# Mutational analysis of a minibinder against a DUF4440 domain-containing protein

The target is a DUF4440 domain-containing protein from *Nonomuraea dietziae*.

Target sequence: MTTPTPEPTPTPTPVSAPPDSPPASTHNLTPADRDADACQAEIVRHHRVIEDWLTGRGTRADLPTFTDAHTPAFTLITPDGEALPLSRVVTMIEPAYGAAPTLTIAIRDVKVVVSAEPFVVATYEEHHGGQNPSVRRATVVFVRDATARHGLRWTHLHETWTKVSSEKPPA

Starting binder sequence: SDSEEDIRRVEKFLAVYEFIMRQNGKPIDRAFEELVEENIGDAEKLLEKLKEFLVEEGYITEEELELIEAND

This is the structural model for those sequences.
Amino acid sequence: MTTPTPEPTPTPTPVSAPPDSPPASTHNLTPADRDADACQAEIVRHHRVIEDWLTGRGTRADLPTFTDAHTPAFTLITPDGEALPLSRVVTMIEPAYGAAPTLTIAIRDVKVVVSAEPFVVATYEEHHGGQNPSVRRATVVFVRDATARHGLRWTHLHETWTKVSSEKPPA
Amino acid sequence: SDSEEDIRRVEKFLAVYEFIMRQNGKPIDRAFEELVEENIGDAEKLLEKLKEFLVEEGYITEEELELIEAND
Repeated sequence: MTTPTPEPTPTPTPVSAPPDSPPASTHNLTPADRDADACQAEIVRHHRVIEDWLTGRGTRADLPTFTDAHTPAFTLITPDGEALPLSRVVTMIEPAYGAAPTLTIAIRDVKVVVSAEPFVVATYEEHHGGQNPSVRRATVVFVRDATARHGLRWTHLHETWTKVSSEKPPA
Repeated sequence: SDSEEDIRRVEKFLAVYEFIMRQNGKPIDRAFEELVEENIGDAEKLLEKLKEFLVEEGYITEEELELIEAND
């Protein structure tokens, strides 16, 4: 049995705030900065799970890692406007193990647009490489959940195709 | 020729096609539906035709086909 280490109690120095303050130091992250870091980590983590599944570089035992990232009430609006509950998303993804062996997924431009209790809302770009490259933009609603690896659980996702993906080269 | 393994492989390649079409925002081809209907009841032949269709139509490459089969 170990005694917990006492939490340090810093004494703030009475210093006037500088004019034109530069961005906050890394030692004093705001709640919004912490949410931005968590969203970045969770969105990247989840898409690595998806990529490993679709390429077959994971294992079939990893399906709960995908499924458990979501609340039971999770809903998806696909880029084609189809509304799906979680059960339908799982039914679609399960047989697609290894269906796209050369697929890459890169996440770009993650932005927090709402940072509140109990929700965080973010947007990001999802860039697919491989035989049919494309880009979609997404808005995600997270529920805060301390049991999730990054404290965020997916409860709604809305995706759209981008105009970049509609300008395909010939051949 | 309708072994459980052949049936399972057919189901996998049906799911591969359907996933690719969803991933690219495309509806299911009539030609694909006809291919399945014409070969239902002969899983070995359907499997051969599915693999041929996916490669010839450019939905997957030969390298991708080999990788999909290796993860079987």

All structures and binding outcomes described here are computed rather than measured.

## 1. R22->Q

Benchmarked against the starting design, the R22->Q variant ranks about equally for predicted binding. In the binder's first helix, R22 forms a salt bridge with target E82 and packs against M92, but also lies near the like-charged R88. Glutamine instead rests on target W161, while binder F19 gains contact with L103 and binder I20 with N132. These gains and losses may cancel, and the starting design remains the current lead.

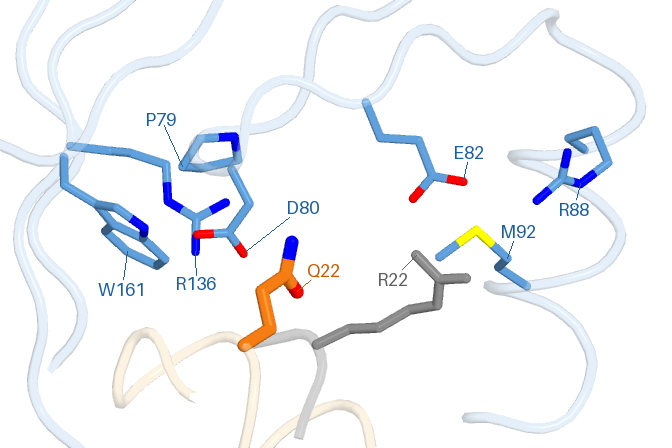
R22->Q near target E82, R88, M92 and W161, with the old side chain gray, the new one orange and target residues blue. Only one of the repeated predictions is pictured each time, with dashes for its possible hydrogen bonds; a bond that most other predictions lack is treated as absent in the text.

## 2. L67->F

By the model's reckoning, L67->F gives a weaker binder than the current lead. L67, in the binder's fourth helix, sits against P101 in a target loop. Phenylalanine is also hydrophobic but is larger and flatter, so it may fit this spot poorly, although the variant has no reliable placement from which to judge.

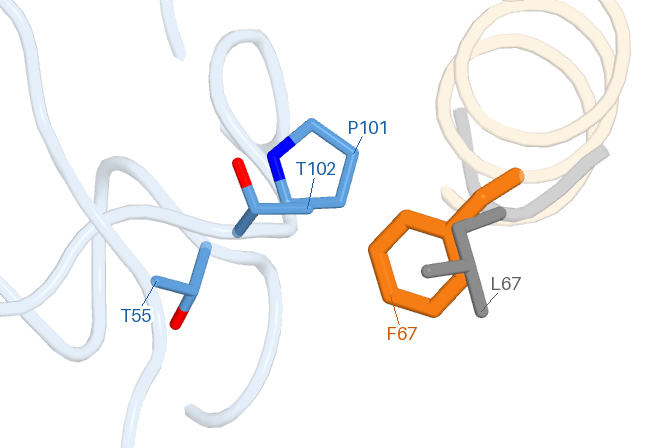
L67->F beside target T55, P101 and T102.

## 3. G25->N

For G25->N, the computed verdict is detrimental. This glycine, in the loop after the binder's first helix, only grazes target D80 and W161. Asparagine packs against W161, so the contacts do not explain the decline.

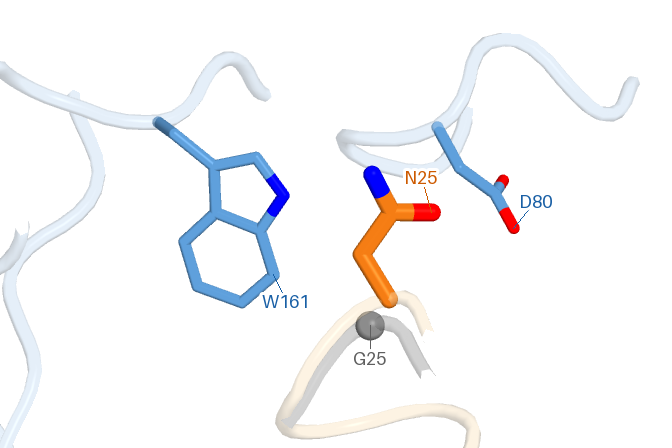
G25->N beside target D80 and W161.

## 4. A15->G

With A15->G, interaction with the target is predicted to be strongly disfavoured. A15, in the first helix, lays its methyl group against target P95, and the variant cannot be positioned with confidence. Glycine removes that nonpolar group and tends to destabilise helices, and either effect could contribute.

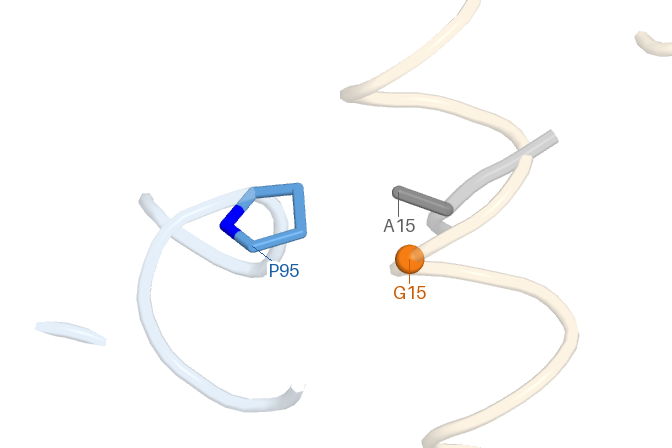
A15->G beside target P95.

## 5. Y59->H + E64->Q

Consider Y59->H + E64->Q, which is expected to hurt binding severely. The binder's loop residue Y59 scarcely reaches target Q131, whereas E64, in the fourth helix, contacts P101 and T102 and hydrogen-bonds to the latter. No dependable complex emerges. Removing the glutamate's charge might weaken that bond, but the two mutations cannot be judged separately.

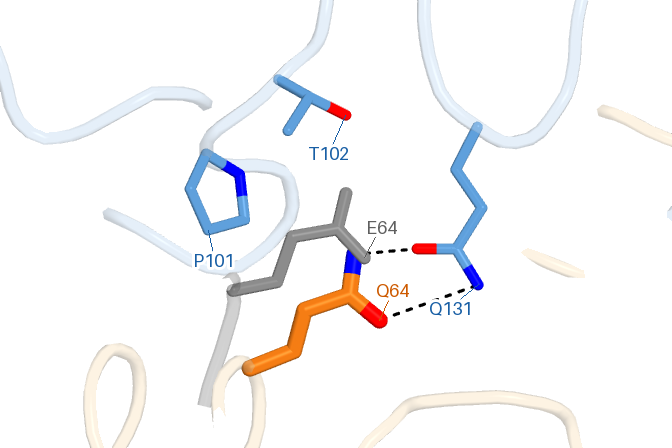
E64->Q near target P101, T102 and Q131.

## 6. R22->K + L67->I

Compared with the current lead, R22->K + L67->I ranks far lower for predicted binding. Lysine keeps the charge that pairs with target E82, and isoleucine keeps the hydrophobicity facing target P101, yet the binding mode becomes uncertain. Both mutations alter side-chain shape, which suggests that chemical similarity is insufficient at one or both sites.

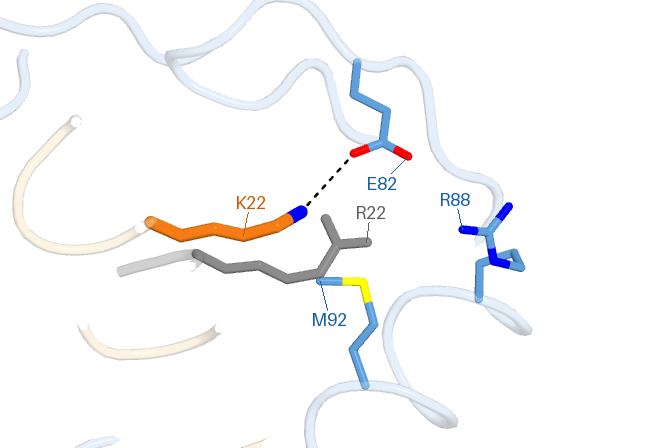
R22->K near target E82, R88 and M92.

## 7. R22->I + L67->Y

The model regards R22->I + L67->Y as a much weaker binder than the current lead. Isoleucine cannot form a salt bridge with target E82, and tyrosine puts a bulky ring where leucine meets target P101. The lack of a trustworthy pose echoes L67->F, although the mutation at position 22 may share responsibility.

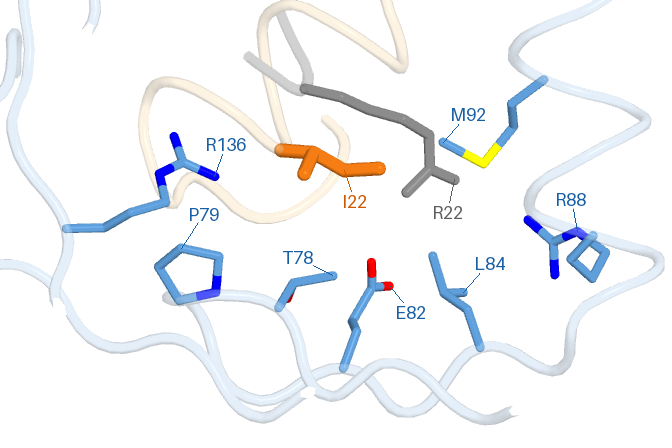
R22->I near target E82, R88, M92 and R136.

## 8. V16->T + L67->F

The predicted effect of V16->T + L67->F is strongly detrimental, and the complex is poorly defined. V16, in the first helix, contacts target A99; threonine has a similar shape but replaces a methyl with a hydroxyl. The decline exceeds that of L67->F alone, suggesting that polarity beside A99 adds to the cost of phenylalanine at P101.

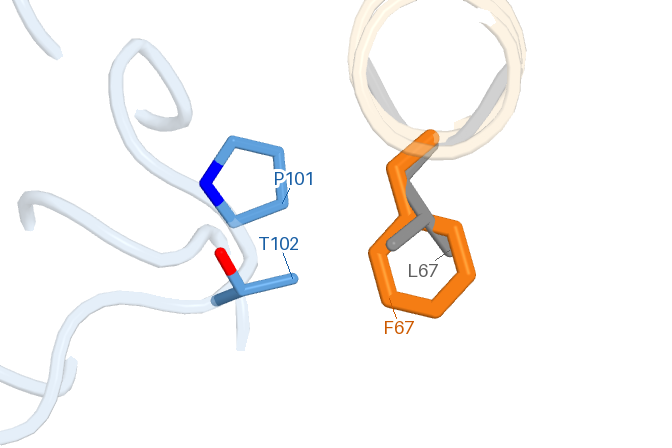
L67->F beside target P101 and T102, with the variant laid onto the earlier design's pose.

## 9. V16->L

Under V16->L, the modelled interaction is disfavoured. Leucine preserves the nonpolar character facing target A99 but extends further, and the variant finds no convincing placement. Together with the threonine result, this suggests that the site suits a side chain that is both compact and hydrophobic. The starting design is still the current lead.

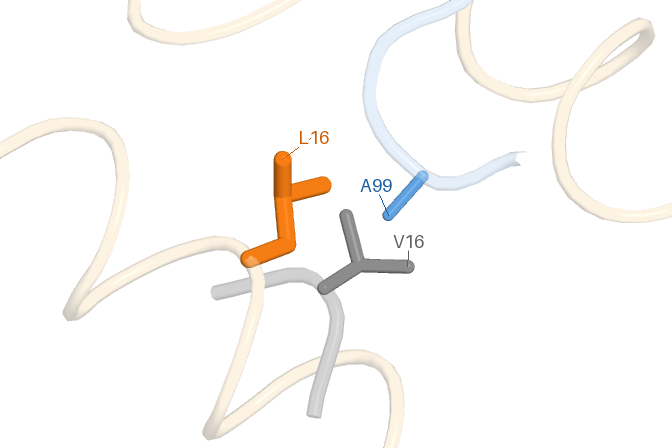
V16->L beside target A99.

## 10. Q23->N

Turning to Q23->N, the mutation is predicted to help binding. Q23, near the end of the first helix, packs against and hydrogen-bonds to target H128. Asparagine, one methylene shorter, gives up the packing but bonds to both H128 and R136. The shorter reach plausibly positions the amide better between these two strand residues. This variant becomes the current lead.

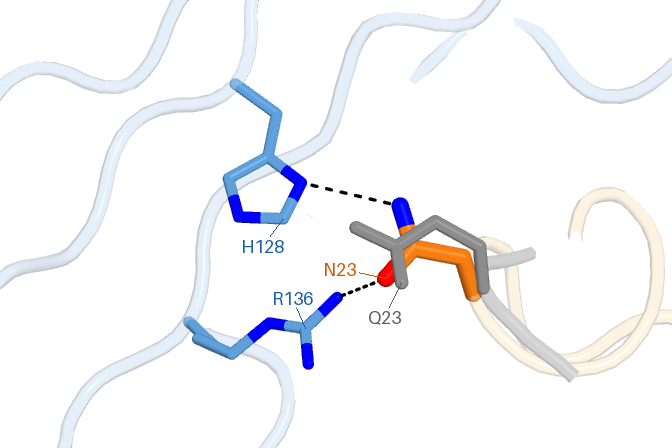
Q23->N beside target H128 and R136.

## 11. R22->Q

Set against the current lead, which now carries N23, R22->Q ranks lower for predicted binding. The salt bridge to target E82 and the packing on M92 disappear, and glutamine only brushes T78, D80, M92, R136 and W161. Binder K12 gains contact with target G98. Unlike in the first variant, glutamine finds no firm seat on W161, which may leave its losses uncompensated.

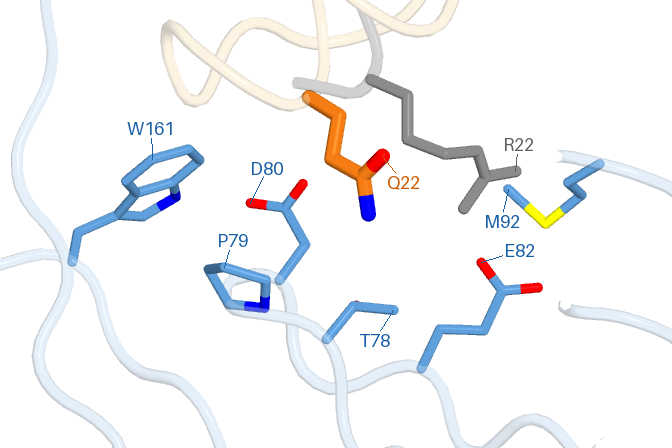
R22->Q near target T78, D80, E82, M92 and W161.

## 12. E64->S + I68->P

According to the model, E64->S + I68->P binds far more weakly than the current lead. In the lead, E64 hydrogen-bonds to target T102 and contacts Q131, while I68 rests on P101. Serine has much less reach, and proline may distort the fourth helix. Without a credible pose, neither explanation can be singled out.

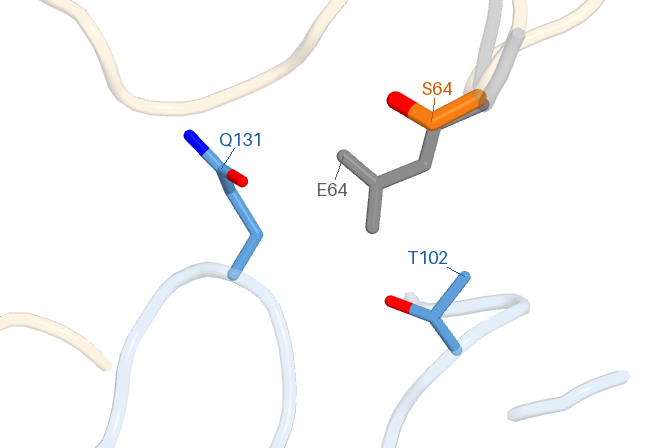
E64->S near target T102 and Q131, with the variant laid onto the earlier design's pose.

## 13. R22->S + G25->F

R22->S + G25->F is computed to be detrimental. Serine forfeits the salt bridge with target E82 and makes only marginal contact with R136 and W161. Phenylalanine packs against target W161 and S165, which glycine cannot do, but the added contact evidently does not offset the costs of this pair.

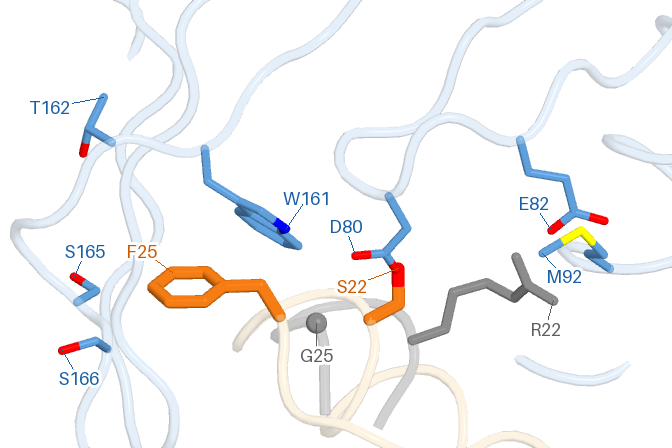
R22->S + G25->F near target D80, E82, M92, W161 and S165.

## 14. N24->R + G25->R

With N24->R + G25->R, interaction with the target is predicted to be strongly favoured. N24, at the end of the first helix, contacts target N132, hydrogen-bonds to the P133 backbone and bonds through its own backbone to K168. R24 replaces these with a hydrogen bond to N132, while R25 lies against W161, a pairing that suits arginine's flat, cationic group.

Elsewhere, binder K12 gains contact with target G98, R22 with W161 and N23 with N132. Binder A15 leaves P95, F19 leaves L54, and R22 loses its salt bridge with E82. The benefit may come from this wider rearrangement, and neither arginine can be credited alone. Both are carried forward in the current lead.

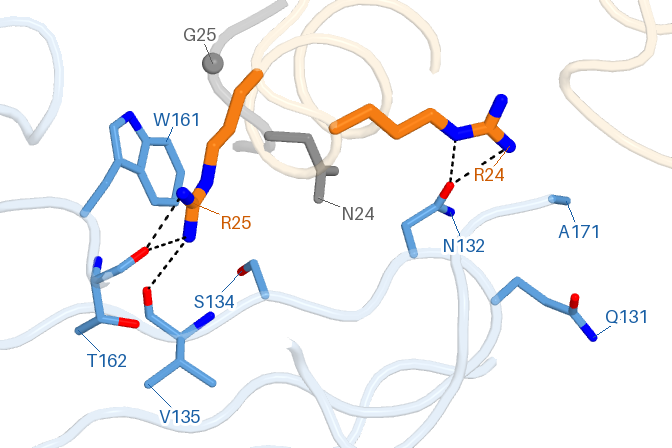
N24->R + G25->R near target Q131, N132, S134 and W161.

## 15. F19->V + R25->W

The F19->V + R25->W variant is expected to impair binding greatly. F19, in the first helix, packs against target A100 and L103, whereas the smaller valine merely skims L54, A96, A99 and A100. Tryptophan retains the W161 contact and adds K168, but lacks arginine's charge. Among other shifts, binder K12 leaves G98 and R22 leaves W161, while A15 regains P95. An underfilled hydrophobic patch is a plausible cause, though the mutations are not separated.

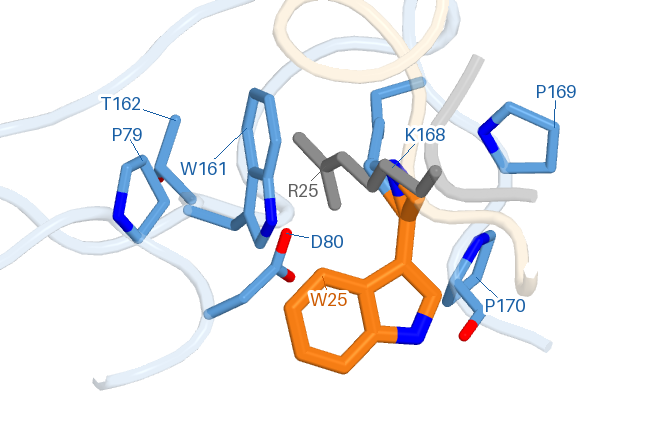
R25->W near target D80, W161 and K168.

## 16. A15->S + E64->D

Relative to the current lead, A15->S + E64->D ranks far lower for predicted binding, with no well-defined complex. In the lead, A15 contacts target A96 and E64 contacts Q131. Serine makes the first site polar, and aspartate keeps the charge at the second but shortens its reach. Either could be responsible, and both are less favourable in helices than the residues they replace.

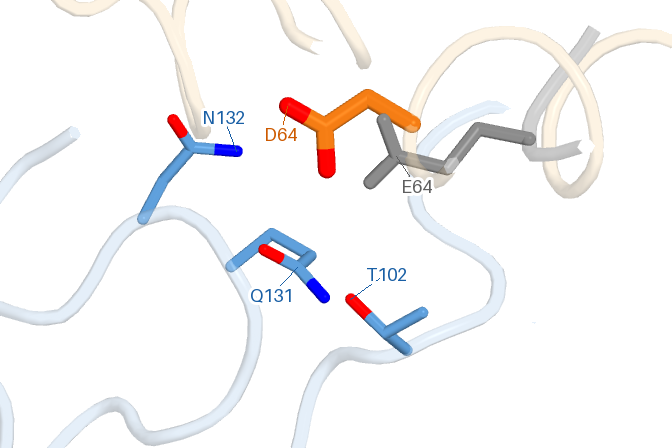
E64->D near target T102, Q131 and N132, with the variant laid onto the earlier design's pose.

## 17. R22->Q

By the model's estimate, R22->Q now gives a stronger binder than the current lead. Both side chains pack against target W161, so the contacts alone do not explain the gain. With the E82 salt bridge already absent, arginine may have little left to offer, and glutamine may ease charge crowding beside binder R24 and R25. The mutation is retained.

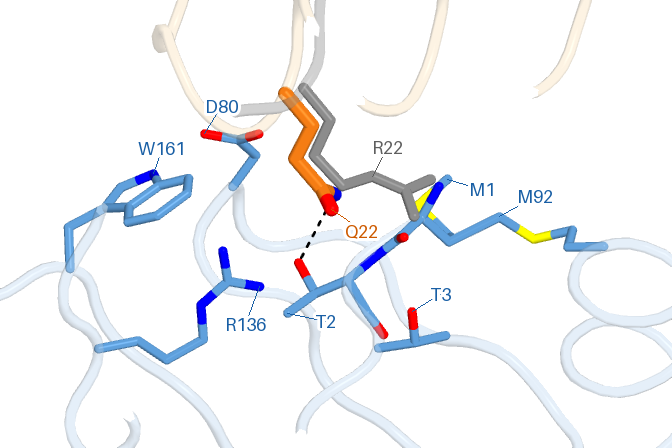
R22->Q near target D80, M92, R136 and W161.

## What the target wants from a binder

The best design overall carries R22->Q + Q23->N + N24->R + G25->R. It has a confidently modelled interface and is predicted to bind far better than the starting design.

Final binder sequence: SDSEEDIRRVEKFLAVYEFIMQNRRKPIDRAFEELVEENIGDAEKLLEKLKEFLVEEGYITEEELELIEAND

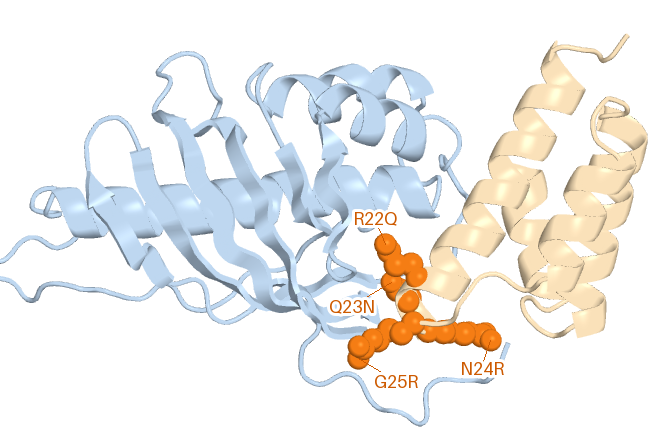
The final complex, with the target pale blue, the binder pale orange and side chains that differ from the start as orange spheres.

The predictions favour closely fitted nonpolar side chains along the target loop from P95 to L103. Binder A15 and V16 supply small groups against A96 and A99, F19 a large ring against A100 and L103, and L67 and I68 aliphatic cover for P101. Glutamate remains preferred at binder position 64, beside target Q131, although its replacements appear only in paired mutations.

At the target's strands, the predictions favour a short amide at binder position 23, which in the final complex hydrogen-bonds to H128, S134, R136 and the N132 backbone. They also favour the arginine pair, with R24 bonding to target N132 and R25 lying on W161 alongside Q22. Touching W161 is not sufficient, since asparagine, phenylalanine and tryptophan at position 25 all do so in variants predicted to bind worse.

The predictions argue against glycine at binder position 15, leucine at 16 and phenylalanine at 67 and, less directly, against polar residues at 15 or 16, a smaller side chain at 19 and proline at 68. Position 22 depends on its neighbours: R22->Q is computed to be neutral, harmful and helpful in three successive backgrounds, so a rejected mutation merits another look once the surrounding interface changes.